# Side-chain changes in a minibinder against a Frankiaceae XRE-family regulator

The target was an XRE-family transcriptional regulator from Frankiaceae, possibly a single domain of the full protein.

Target sequence: MSEAGHREPLGQRIRRARLDRQLSGVQLARRVGVHPSNISRIENGDTTSPTAELLQRIAHALELDQAELLVYLGLTVPRAIPPLHAYLRATYPGLPDEAIQEAEDAVTRIAERYEAGPRET

The binder was a miniprotein of 78 residues.

Starting sequence: MNINIKSEPYRKVMAKASEKQKRAFFLMLKEAGLLPSENPFKSPRDLRDMLDYVVDEPIGFPEYREFFKKLLEYAKKL

The site on the target was largely helical. It included a stretch from R15 to R30, in which the loop residues Q22, L23 and S24 led into a helix at G25, and a second stretch from H35 to D46. The binder faced it with its second and third helices and their neighbouring loops.

None of these binders was made or assayed, so every structure and binding outcome described here was computed rather than measured. Each candidate carried one change to the running best, which was initially the starting design.

## Y53M

Introduced into the starting design, Y53M was predicted to impair binding severely. The tyrosine, in the binder's third helix, had packed against target G25, I39, S40 and E43 and hydrogen-bonded to E43. With methionine, the binder could not be placed reliably on the target. Losing the ring and its hydroxyl may have removed support that this particular design needed.

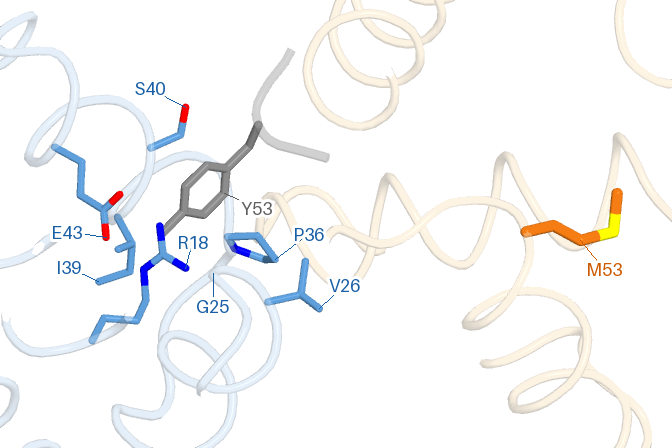
Y53M laid onto the earlier pose near target G25, I39, S40 and E43, with the old side chain gray, the new one orange and target residues blue. Each close-up shows one of several predicted models, with close polar atoms joined by dashes; the discussion ignores those that don't recur across predictions.

## D46S

The D46S variant was expected to associate far less readily than the running best. Binder D46, also in the third helix, had formed a salt bridge with target R41. Serine has no charge to offer an arginine, which may explain why no dependable binding arrangement emerged.

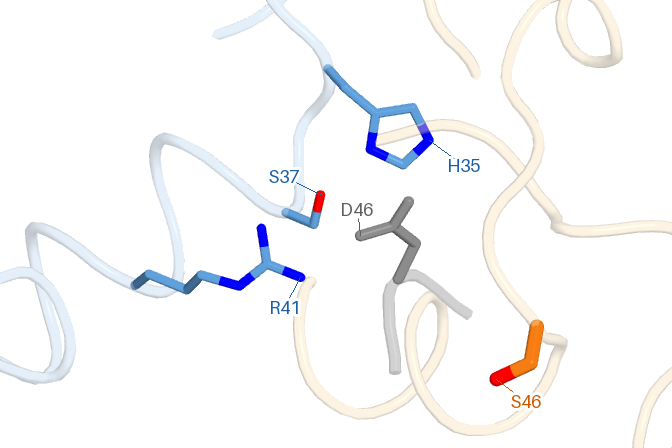
Binder D46S laid onto the earlier pose beside target H35, S37 and R41.

## R45L

In the predictions, R45L appeared to compromise binding heavily. This third-helix arginine had rested against target R41 despite their shared positive charge. Leucine removed the possible repulsion, yet the binder's position became uncertain. A branched hydrocarbon may have been poorly suited to such charged surroundings.

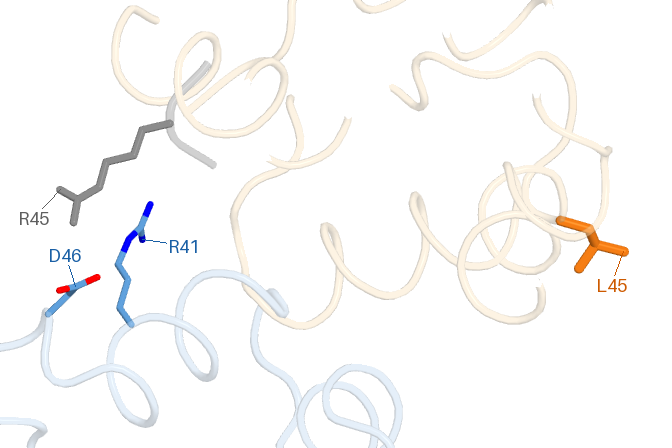
R45L superimposed on the earlier pose, with target R41 and D46.

## E57D

E57D appeared to improve modelled binding. In the loop after the binder's third helix, glutamate had formed a salt bridge with target R18, hydrogen-bonded to the backbone of G25 and packed against S24. Aspartate, shorter by one methylene, kept both polar interactions without the S24 packing. Elsewhere, binder D56 gained a salt bridge and a backbone hydrogen bond with target R15, while binder A32 eased away from target V26. The shorter acid may have drawn this segment closer to the target. E57D was carried forward.

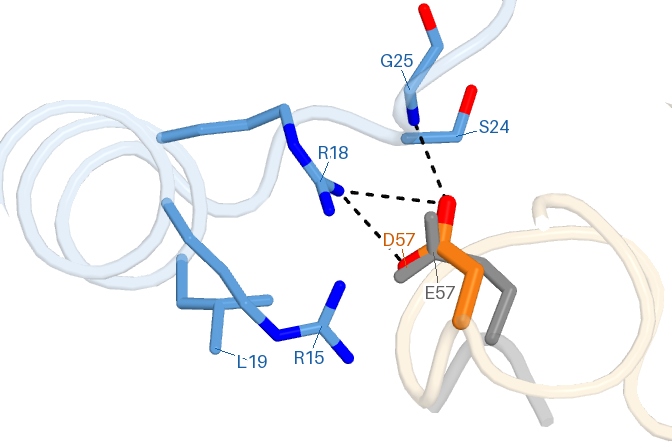
E57D among target R15, R18, S24 and G25.

## G60L

Added to the new running best, G60L weakened predicted binding. The binder's loop glycine had only grazed target S24, whereas leucine packed against S24 and V26, and binder A32 regained its contact with V26. The extra contacts did not explain the loss, although the loop may have depended on the backbone freedom of glycine.

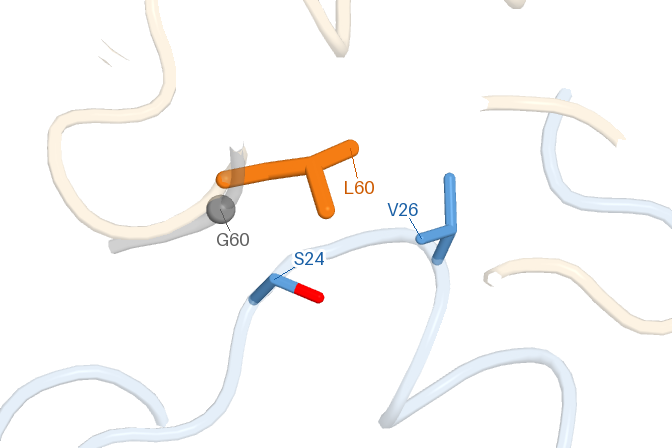
G60L beside target S24 and V26.

## D52K

The D52K variant was computed to associate about as readily as the running best and was not retained. Binder D52, in the third helix, had lain just within reach of target N44, and lysine found no lasting partner. The salt bridge between binder D56 and target R15 also disappeared. Tolerance of a charge reversal suggested that position 52 was peripheral.

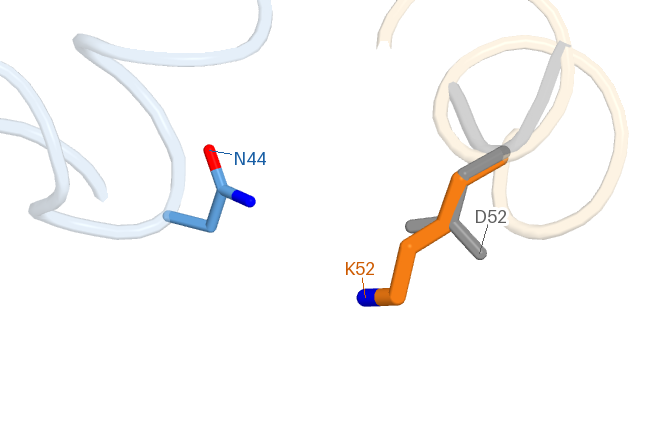
D52K near target N44.

## A32Q

A32Q appeared to compromise predicted binding severely. The alanine, in the binder's second helix, had lightly touched target V26, R30 and P36, and the glutamine variant had no reliable placement. A larger polar side chain may not have fitted there, so light contact did not necessarily mean spare room.

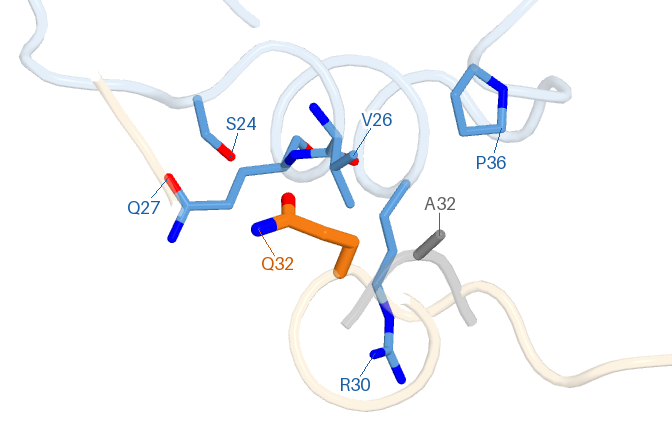
A32Q laid onto the earlier pose near target V26, R30 and P36.

## D46L

D46L appeared to impair computed binding. Leucine gave up the salt bridge to target R41 and merely brushed H35 and S37. Backbone hydrogen bonds from binder E31 to target R30 and from binder D49 to target S40 were lost too. Since both a small polar residue and a hydrophobic one had fared poorly here, the negative charge was probably what mattered.

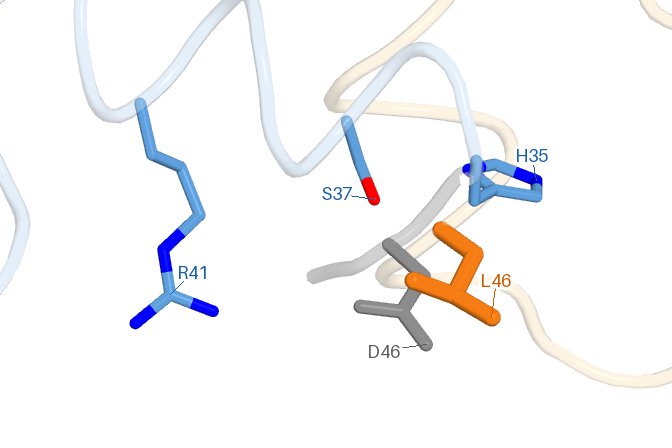
Binder D46L with target H35, S37 and R41.

## M28V

Swapped into the running best, M28V strengthened predicted binding. Both methionine and valine at this second-helix position made only marginal contact with target V26. The gains lay elsewhere, in new hydrogen bonds from binder E31 to target S24 and from binder D46 to target S37. The effect was therefore probably indirect, with the compact valine perhaps letting the binder's helices settle differently. The running best became M28V+E57D.

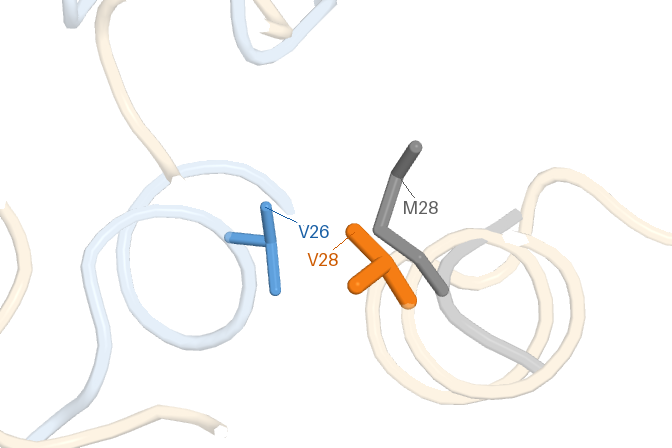
M28V beside target V26.

## I59S

The I59S variant was predicted to associate much less readily than the running best. From the binder's loop, isoleucine had covered target L19, Q22, L23 and S24. Serine only skimmed R18, L19, L23 and S24. It was probably too small and polar to bury this leucine-containing patch.

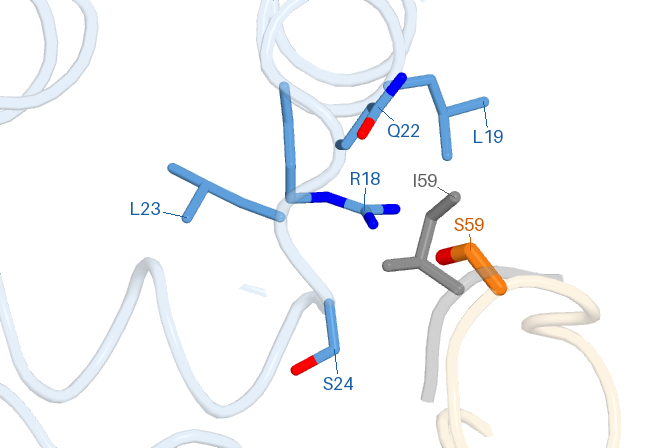
I59S facing target R18, L19, Q22, L23 and S24.

## I59L

In the modelling, I59L appeared neutral, and isoleucine was kept. Leucine lay against the same target residues, L19, Q22, L23 and S24, although binder E31 lost its hydrogen bond to S24. Together with the serine result, this suggested that hydrophobic bulk mattered more than the position of the branch.

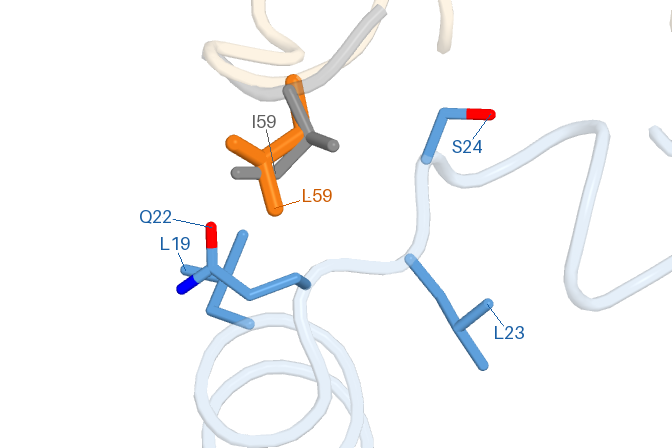
I59L facing target L19, Q22, L23 and S24.

## R45K

R45K appeared to leave predicted binding essentially unchanged and was not adopted. Lysine stayed near the like charge of target R41 but no longer packed against it, forming a salt bridge with target D46 instead. The binder's own D46 lost its hydrogen bond to target S37. Set against the earlier leucine result, this pointed to a preference for a long, positively charged side chain.

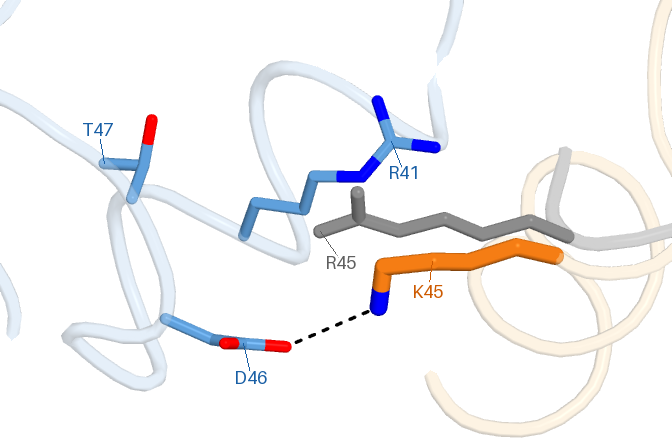
R45K near target R41, D46 and T47.

## Y53M

Made in the M28V+E57D background, Y53M improved predicted binding. Here tyrosine had hydrogen-bonded to target R18 and E43 and packed against both, as well as G25, I39 and S40. Methionine gave up R18 and E43, kept G25, I39 and S40, and reached V26 and P36. Its flexible, nonpolar chain plausibly suited this more hydrophobic surface. The same change had been highly unfavourable in the starting design, so its value depended on the rest of the binder. The running best became M28V+Y53M+E57D.

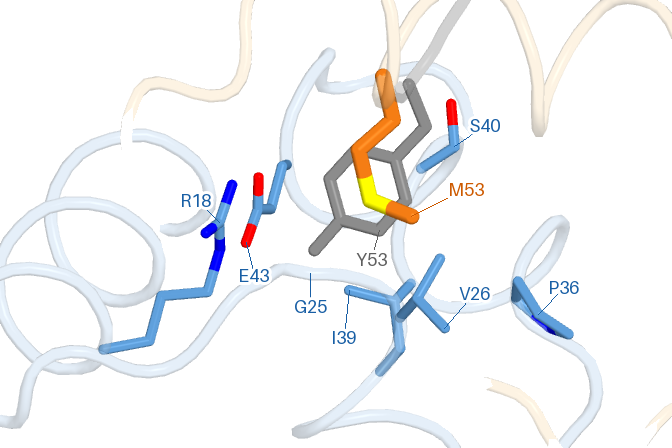
Y53M among target R18, G25, V26, P36, I39, S40 and E43.

## D57E

The D57E variant was expected to associate far less readily than the running best. Aspartate had paired with target R18, rested on S24 and hydrogen-bonded to the G25 backbone, but restoring glutamate left no trustworthy model of the complex. The charge was unchanged, which implicated length. Both candidates combining binder M53 with E57 had now fared badly, suggesting that the methionine's benefit relied on the shorter acid.

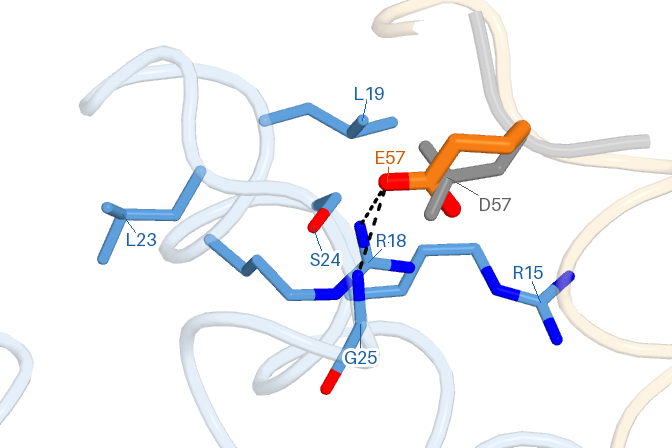
D57E near target R15, R18, S24 and G25.

## M50L

M50L appeared neutral for computed binding, and methionine was retained. Both side chains packed from the binder's third helix onto target P36. Either hydrophobic residue seemed adequate to cover the proline ring.

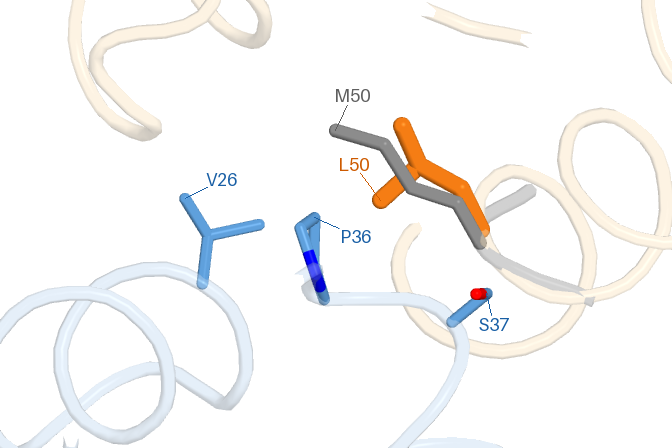
M50L beside target V26, P36 and S37.

## D57Q

D57Q appeared to impair predicted binding greatly. Where aspartate had engaged target R18, S24 and G25, glutamine left the binder without a well-defined position. Glutamine can form hydrogen bonds, but it is longer and cannot form a salt bridge with R18. Given the glutamate result, length alone could have been responsible, though the missing charge may have contributed.

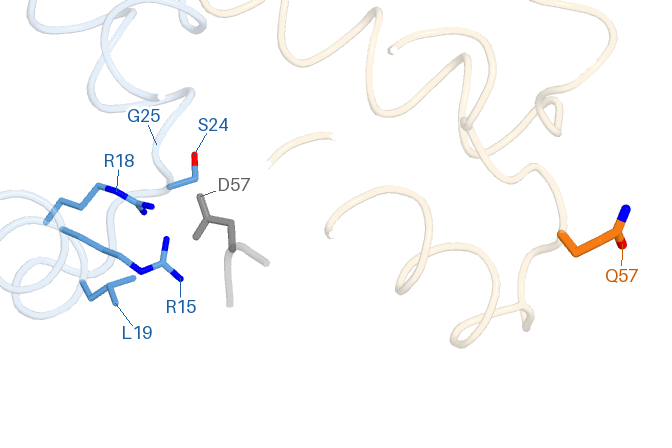
D57Q laid onto the earlier pose near target R15, R18, S24 and G25.

## The resulting design and the target's preferences

The best design overall was M28V+Y53M+E57D. It was predicted to bind far better than the starting design, and its interface was modelled with confidence.

Final sequence: MNINIKSEPYRKVMAKASEKQKRAFFLVLKEAGLLPSENPFKSPRDLRDMLDMVVDDPIGFPEYREFFKKLLEYAKKL

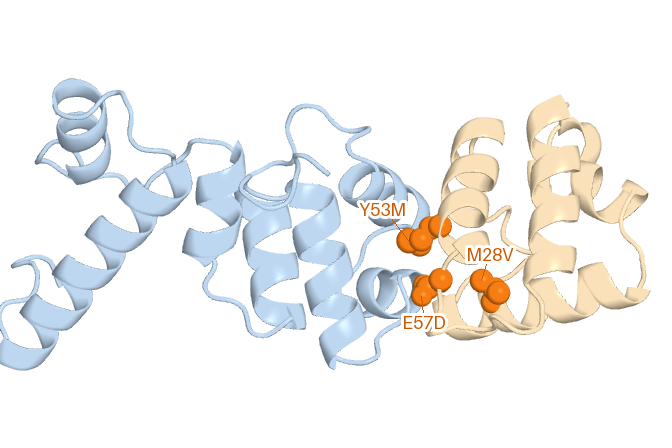
The whole final complex, with the target pale blue, the binder pale orange and the M28V+Y53M+E57D side chains as orange spheres.

The predictions favoured a binder loop with a short acid and a bulky hydrophobic residue: aspartate at 57 to engage target R18 and the G25 backbone, and isoleucine or leucine at 59 to cover the patch around target L19 and L23. In the third helix, they favoured aspartate at 46 against target R41 and S37, arginine or lysine at 45 near target D46, and methionine or leucine at 50 over target P36. Methionine at 53, spanning target V26, P36 and I39, was favoured only with the other two changes present, and valine at 28 seemed to help indirectly.

Other interface positions were never varied, so their preferences remained unknown. Binder E31 met target S24, V26, Q27 and R30, binder L34, P40 and F41 gathered around target H35, and binder D49 paired with target R41.

The predictions argued against a longer side chain at binder position 57, uncharged residues at 46, serine at 59, leucine at 45, and added bulk at A32 or G60. Overall, they favoured acids of suitable reach opposite the target's R18 and R41, with hydrophobic side chains covering the nonpolar surface nearby.